# Editing a minibinder against a Paenibacillus DUF402 protein

The target was a DUF402 domain-containing protein from Paenibacillus, possibly a single domain of it.

Target sequence: MKTFTVISRLGEFQGYGTSEVVFFDRYDELSQKVIRHYILMHEGVKIMHEPFGWTNEWYVDLVDIKMNNDGEIKLTDLYIDIVVEGKGPTYRLIDLEEYADAVSQGLIDIKDMNKHLAQVQMFLENYLHRGKVFPPKQIEELCKVNIGGEDNCR

Its site combined an acidic stretch (D61, D77, D81, D95 and E98), exposed hydrophobic side chains (L30, F52, W54, Y59 and Y79) and the basic residues R9, R26 and K46. The 93-residue binder approached it mainly through an N-terminal loop and helices 2 to 4.

Starting binder: QRRRRFGDFSLEDLQGEGEDRERIRRKARRMYGKITPEQFAAMRRELAAQERMARRTGDGELRADLEEAVEVRRAVIDEAEKLAEEARREAAQ

Backbone model:
Amino acid sequence: MKTFTVISRLGEFQGYGTSEVVFFDRYDELSQKVIRHYILMHEGVKIMHEPFGWTNEWYVDLVDIKMNNDGEIKLTDLYIDIVVEGKGPTYRLIDLEEYADAVSQGLIDIKDMNKHLAQVQMFLENYLHRGKVFPPKQIEELCKVNIGGEDNCR
Amino acid sequence: QRRRRFGDFSLEDLQGEGEDRERIRRKARRMYGKITPEQFAAMRRELAAQERMARRTGDGELRADLEEAVEVRRAVIDEAEKLAEEARREAAQ
């Protein structure tokens, strides 16, 4: 596995994985659990399993991803979220109105709108529609990887 | 305040600071709104025990770190419970 520096609005994290899938671990003060976040680099999403063990939901954030030559990954939130119940196929696509507002305010360049909409559609088609099981296989494999933290598989 | 790293939300996020405060609070309400009052009470009992352990720690530097961790978690529990109560009120309307 390669090492990455993941840069987000919430800070910097040490990431592990490949050019296709990177994960990082973040301690959650409320649950007092380490929560694993998964970045699907080609799909432009960051995925986490709910941190409390109470709802069995997956939170999928649409993100813009920029990687430089130093292995730094910069995540920028694109406002759109997908909440997946259990292993699917039930999901909720939410906050599209916040994305639209961000475009109207110039926070998101309108020239990128077609890319972001395609990003959402392709994620849904590839990972949720037509009876697919969540989480994606590459995430399922990574949730068992131990980097000196707690087990993140449930 | 130092940037705290937890879940999808910082303490500042839960306190409603910044330009995205309404959006982030709405997201937090969805996540934390599923936590029951009984679960929050259990978290507060754990916190009280952690505080007692911190106060009994003899190493001054370690004790200070533990007491800070207790205060950070207390603040997070306080804000998360407010958001959960807001979510329950909305669902009841």
């Amino acid at each position: 596995m390669k090492t990455f520096t993941v840069i987000s609005r919430l800070g910097e994290f040490q990431g592990y994985g490949t050019s296709e899938v990177v994960f990082f671990d973040r301690y959650d003060e409320l649950s007092q659990k380490v929560i694993r976040h998964y970045i699907l680099m080609h799909e432009g999403v960051k995925i986490m399993h709910e941190p409390f063990g109470w709802t069995n939901e997956w939170y999928v954030d649409l993100v813009d991803i920029k990687m430089n030559n130093d292995g730094e990954i910069k995540l920028t939130d694109l406002y759109i979220d997908i909440v997946v119940e259990g292993k699917g196929p039930t999901y909720r696509l939410i906050d599209l109105e916040e994305y639209a507002d961000a475009v109207s305010q110039g926070l998101i360049d309108i020239k990128d709108m077609n890319k972001h909409l395609a990003q959402v559609q392709m994620f849904l088609e590839n990972y949720l529609h037509r009876g697919k099981v969540f989480p994606p296989k590459q995430i399922e494999e990574l949730c068992k990887v131990n980097i000196g933290g707690e087990d993140n598989c449930r | 305040q130092r940037r705290r790293r937890f879940g999808d939300f910082s303490l500042e996020d839960l306190q409603g600071e910044g330009e995205d405060r309404e959006r982030i609070r709405r997201k937090a309400r969805r996540m934390y709104g599923k936590i029951t009052p009984e679960q929050f009470a259990a978290m507060r009992r754990e916190l009280a025990a952690q505080e007692r352990m911190a106060r009994r720690t003899g190493d001054g530097e370690l004790r200070a770190d533990l007491e800070e961790a207790v205060e950070v978690r207390r603040a997070v529990i306080d804000e998360a419970e407010k958001l959960a109560e807001e979510a329950r009120r909305e669902a009841a309307q």

All structures and outcomes here are unverified computational predictions, not measurements. Each variant was made from, and compared with, the incumbent, the best design up to that point. Edits always refer to binder residues.

## I24Y

Variant I24Y behaved as an improved binder in the model and became the incumbent. On helix 2, isoleucine had only grazed target R9, whereas tyrosine packed against it, plausibly because a flat ring suits arginine's planar tip. Nearby, binder K27 gained salt bridges to target D95 and E98.

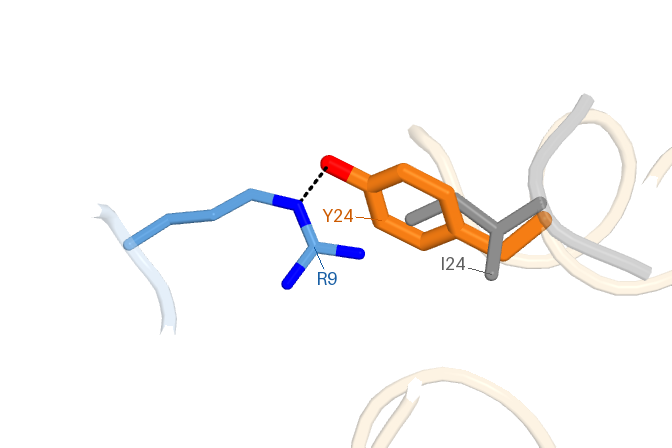
I24Y beside target R9, with the old side chain gray, the new one orange and target residues blue. Here and below, any dashes link polar atoms that lie close in one sampled model; only those that persist from model to model count as bonds in the text.

## D13E/D20N

D13E/D20N strengthened the predicted interaction, and both edits were carried forward. On helix 1, E13 kept the salt bridge to target R9. On helix 2, D20 had lacked a steady contact, but N20 packed on and hydrogen-bonded to target Y79. Binder Y24 also reached target D77 and Y79. Removing a negative charge near the acidic stretch may have helped, although neither edit was tested alone.

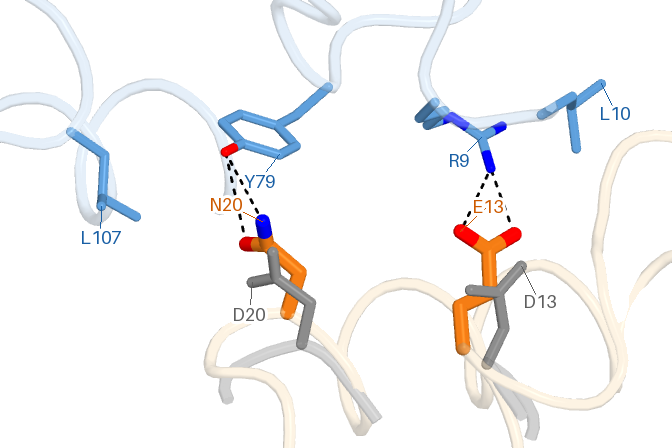
D13E/D20N with target R9, L10, Y79 and L107.

## F6Y

F6Y was predicted to bind far more loosely than the incumbent. Either ring packed on target L30 from the N-terminal loop, so the local contact did not explain the drop. Elsewhere, binder D8 lost its salt bridge to target R9, and binder N20 its hydrogen bond to target Y79.

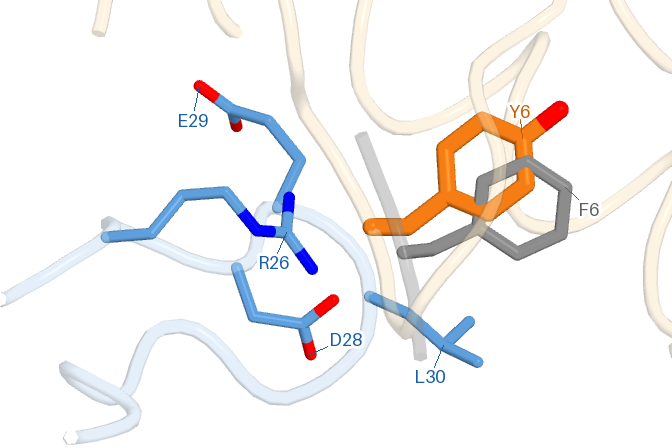
F6Y with target R26, D28, E29 and L30.

## F9L/R23K

For F9L/R23K, computed binding decreased sharply. Loop residue F9 had only brushed the target, and the backbone of L9 hydrogen-bonded to target R26. On helix 2, lysine bridged to target D77 but gave up arginine's salt bridge to E98 and hydrogen bond to Q105. Arginine's broader hydrogen-bonding tip may matter here, though F9L could share the blame.

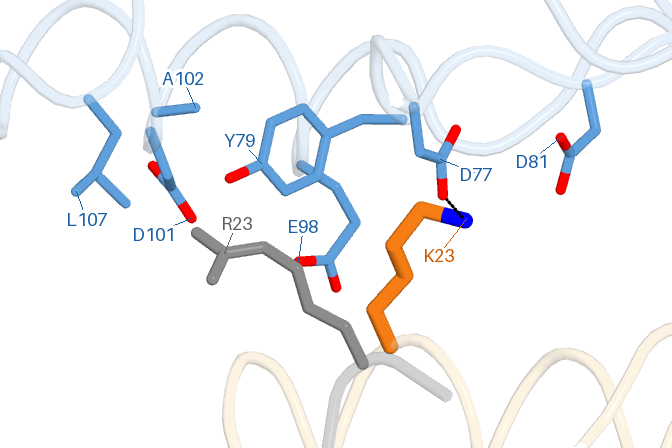
R23K with target D77, Y79, E98 and neighbors.

## M31I/Y32L

Variant M31I/Y32L was modelled as a severely compromised binder. On helix 2, I31 still packed on target F52 and Y59, while L32 kept F52 but lost tyrosine's contact with L30. Binder Y24 also stopped packing on target D77 and Y79. The shorter side chains may have filled the hydrophobic patch less well.

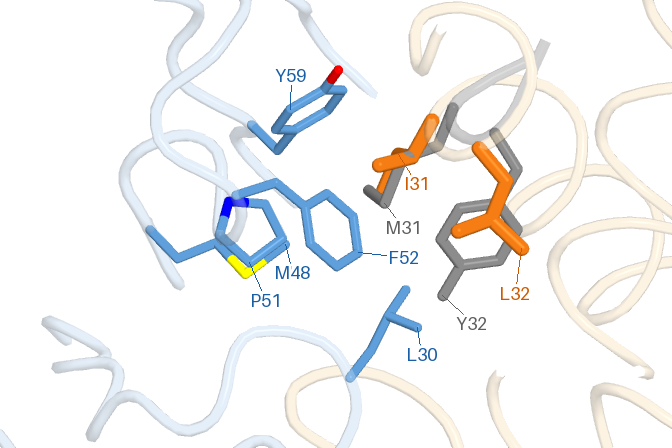
M31I/Y32L with target L30, F52, Y59 and neighbors.

## R23N/K27L

R23N/K27L greatly weakened the predicted interaction, and the binder could not be placed reliably. In the incumbent, these helix 2 residues had formed salt bridges, R23 to target E98 and K27 to target D81 and D95. Losing their positive charges opposite the acidic stretch was a likely cause.

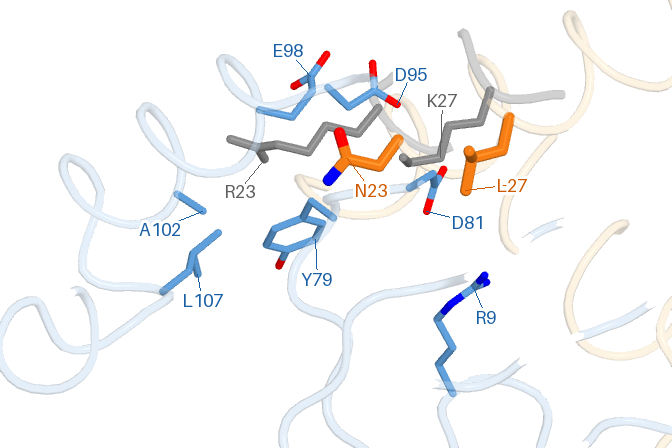
R23N/K27L laid onto the earlier design's pose, with target Y79, D81, D95 and E98.

## R4Y

R4Y was expected to bind more loosely than the incumbent. Old and new side chains alike merely skimmed target E29 from the loop, leaving no clear local explanation. Farther away, binder N20 lost target Y79, and binder Y24 lost its hydrogen bond to target D77.

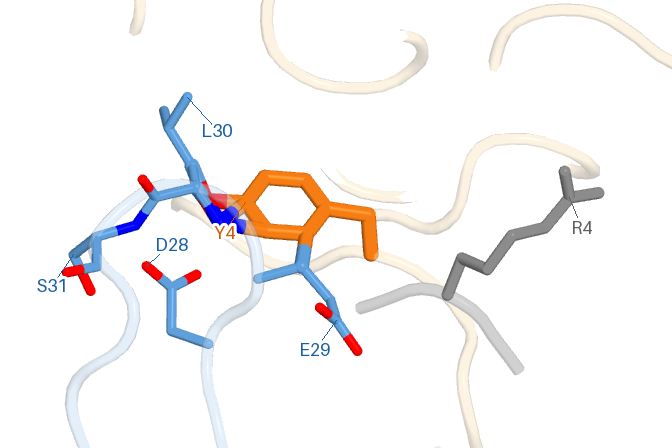
R4Y with target D28, E29, L30 and S31.

## R26I/K27R

Predicted binding fell steeply with R26I/K27R. On the binder's helix 2, I26 made no lasting contact where arginine had bridged to target E98. R27 paired with target D61, D77 and D81, but lost lysine's contacts with Y79 and D95 and approached the like charge of R9. Either edit could have been responsible.

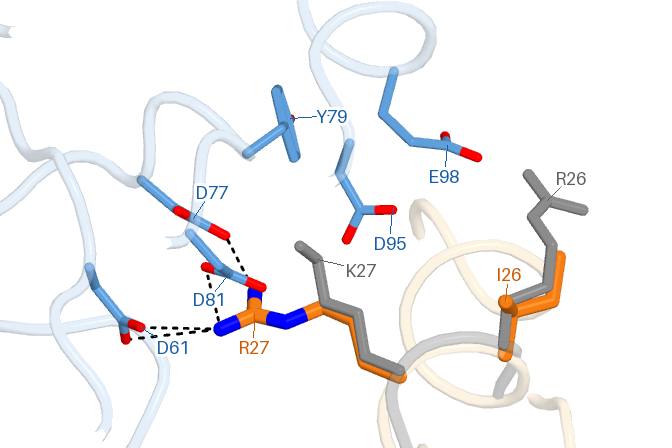
R26I/K27R with target D61, D77, Y79, D81, D95 and E98.

## E13Q/M31Y

Variant E13Q/M31Y behaved as a compromised binder in the model. Q13 replaced the salt bridge to target R9 with a hydrogen bond. Y31 kept methionine's packing on target F52 and Y59 and added E50, while binder N20 lost target Y79. The missing charge, the bulkier ring or both may have been costly.

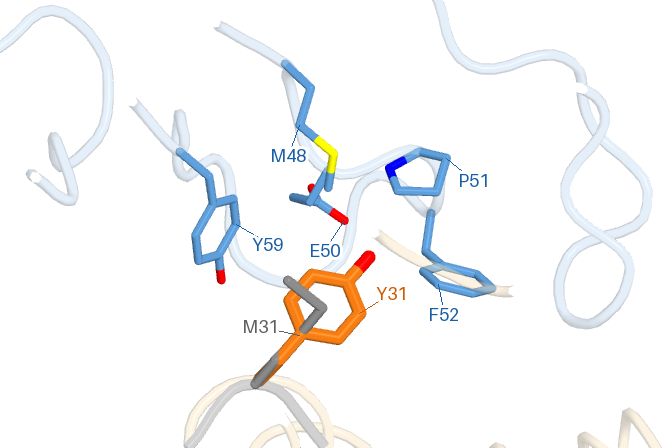
M31Y with target E50, F52, Y59 and neighbors.

## R5I/Q50N

R5I/Q50N left the predicted interaction about the same, so the incumbent stayed. In the loop, I5 kept the backbone pairing with target E29 and packing on target R26, lost F13, and packed on L10 instead of hydrogen-bonding to it. On helix 3, the shorter N50 lost the hydrogen bond to target Q32. Neither original side chain seemed essential, unless the edits offset each other.

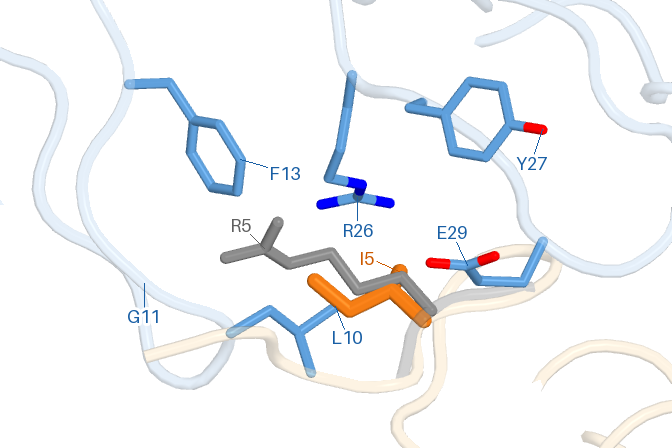
R5I with target L10, F13, R26, E29 and neighbors.

## Y24Q

Y24Q was predicted to be much looser than the incumbent. Glutamine still packed on and hydrogen-bonded to target R9, but lost tyrosine's contacts with D77 and Y79. Together with the earlier isoleucine, this suggested that the position benefits from a ring broad enough to span these residues, with a hydroxyl for D77.

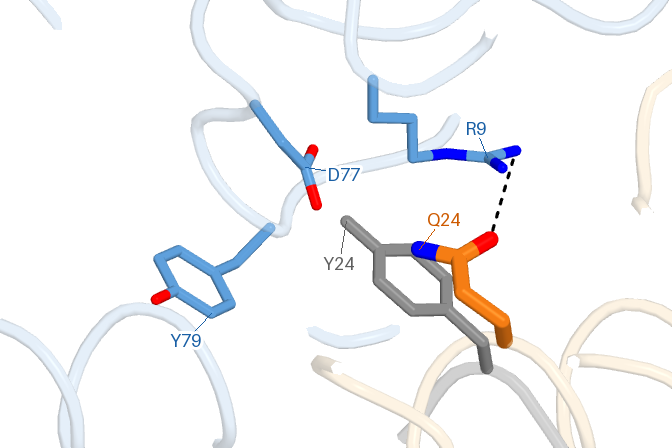
Y24Q with target R9, D77 and Y79.

## E13Y/R30Y

With E13Y/R30Y, computed binding dropped a long way. Y13 packed on target R9 and L10 and hydrogen-bonded to the R9 backbone. On helix 2, Y30 packed on target Y59, V83 and I94 and hydrogen-bonded to R92. These contacts apparently could not replace the salt bridges from binder E13 to target R9 and from binder R30 to target D95.

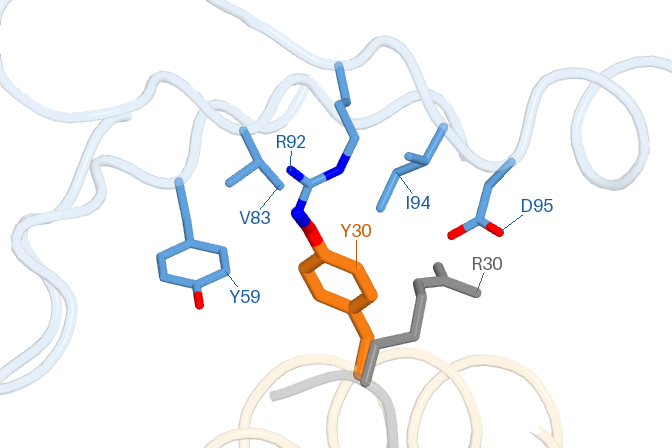
R30Y with target Y59, V83, R92, I94 and D95.

## K27L

Variant K27L was modelled as a badly compromised binder. Lysine had bridged to target D81 and D95, packed on Y79 and hydrogen-bonded to its backbone. Leucine hardly reached the aspartates and could offer them no compensating charge. This edit alone was therefore enough for a large predicted loss, without the R23N that had accompanied it earlier.

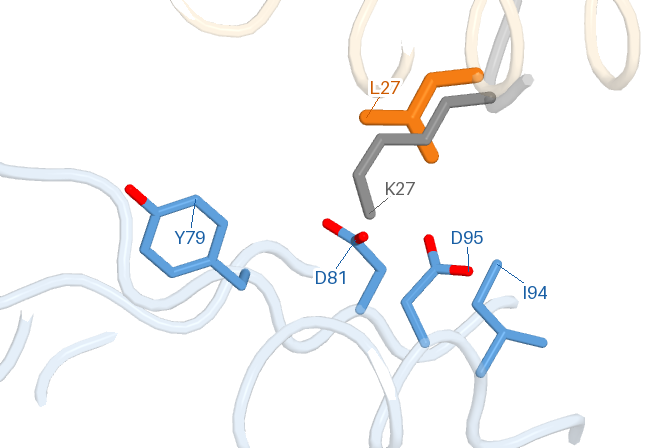
K27L with target Y79, D81, I94 and D95.

## D8N/E13D

D8N/E13D made little difference to the predicted interaction and was not kept. In the loop, N8 lost the salt bridges to target R9 and K46, but hydrogen-bonded to K46 and to D61, whose charge had opposed aspartate's. Lost attraction and relieved repulsion may have balanced. Binder D13 preserved its salt bridge to target R9.

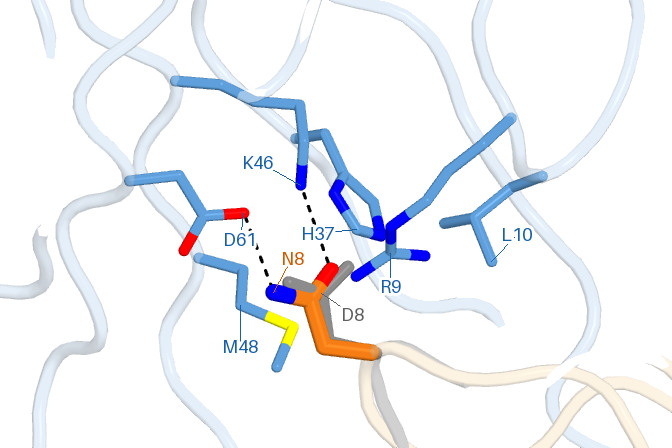
D8N with target R9, K46, D61 and neighbors.

## M31L/K34W

M31L/K34W was expected to bind far more loosely. L31 kept target Y59 but lost F52. At the end of helix 2, W34 packed on target F52, W54 and T55, giving up lysine's salt bridge to E57 and its repulsion from R92. Trading a charge pair for packing again looked unfavorable, although the edits were not separated.

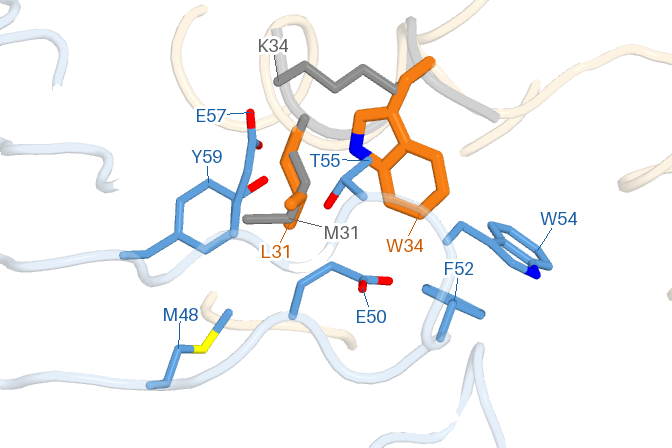
M31L/K34W with target F52, W54, T55, E57, Y59 and neighbors.

## R5T/M43L

Predicted binding increased with R5T/M43L, which became the incumbent. T5 gave up arginine's contact with target F13 and hydrogen bond to L10, but kept the backbone pairing with E29, packed on L10 and R26, and hydrogen-bonded to R26 and the Y27 backbone. On helix 3, L43 retained target L30 and lost W54. Threonine's hydroxyl, which the earlier isoleucine lacked, offered a plausible explanation, but neither edit was isolated.

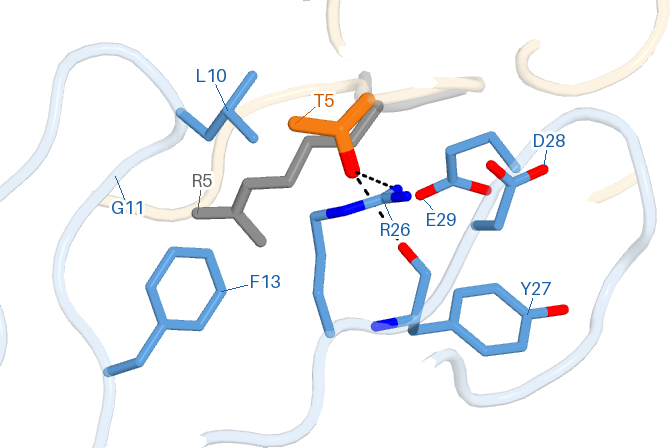
R5T with target L10, F13, R26, Y27, E29 and neighbors.

## The final design

The best design carried R5T/D13E/D20N/I24Y/M43L. Its interface was modelled with confidence, and its predicted binding was far better than that of the starting design.

Final binder: QRRRTFGDFSLEELQGEGENRERYRRKARRMYGKITPEQFAALRRELAAQERMARRTGDGELRADLEEAVEVRRAVIDEAEKLAEEARREAAQ

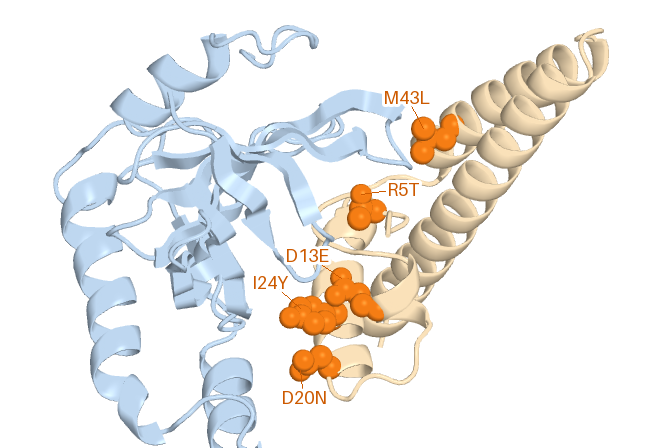
The final complex, with the target pale blue, the binder pale orange and side chains that differ from the start as orange spheres.

## What the predictions favor

The predictions favored a basic face on binder helix 2 opposite the target's acids: R23 and R26 for E98, K27 for D81 and D95, R30 for D95, and K34 for E57. The clearest single-edit evidence supported lysine at 27 and tyrosine at 24, which spanned target R9, D77 and Y79. Paired edits suggested a neutral amide at 20 for target Y79 and either acid at 13 for target R9.

In the binder's loop, the preferred residues were arginine at 4, phenylalanine at 6 and, more tentatively, threonine at 5, while position 8 appeared to accept aspartate or asparagine. Binder F6, Y32, L43, V76 and I77 surrounded target L30, with M31 on target Y59, Y32 on F52 and I35 on W54.

The main thing to avoid was replacing helix 2's salt-bridging residues with hydrophobic ones, even where packing grew. Every variant that replaced binder M31 also fared worse, though always alongside another edit, and even the conservative F6Y carried a large predicted cost.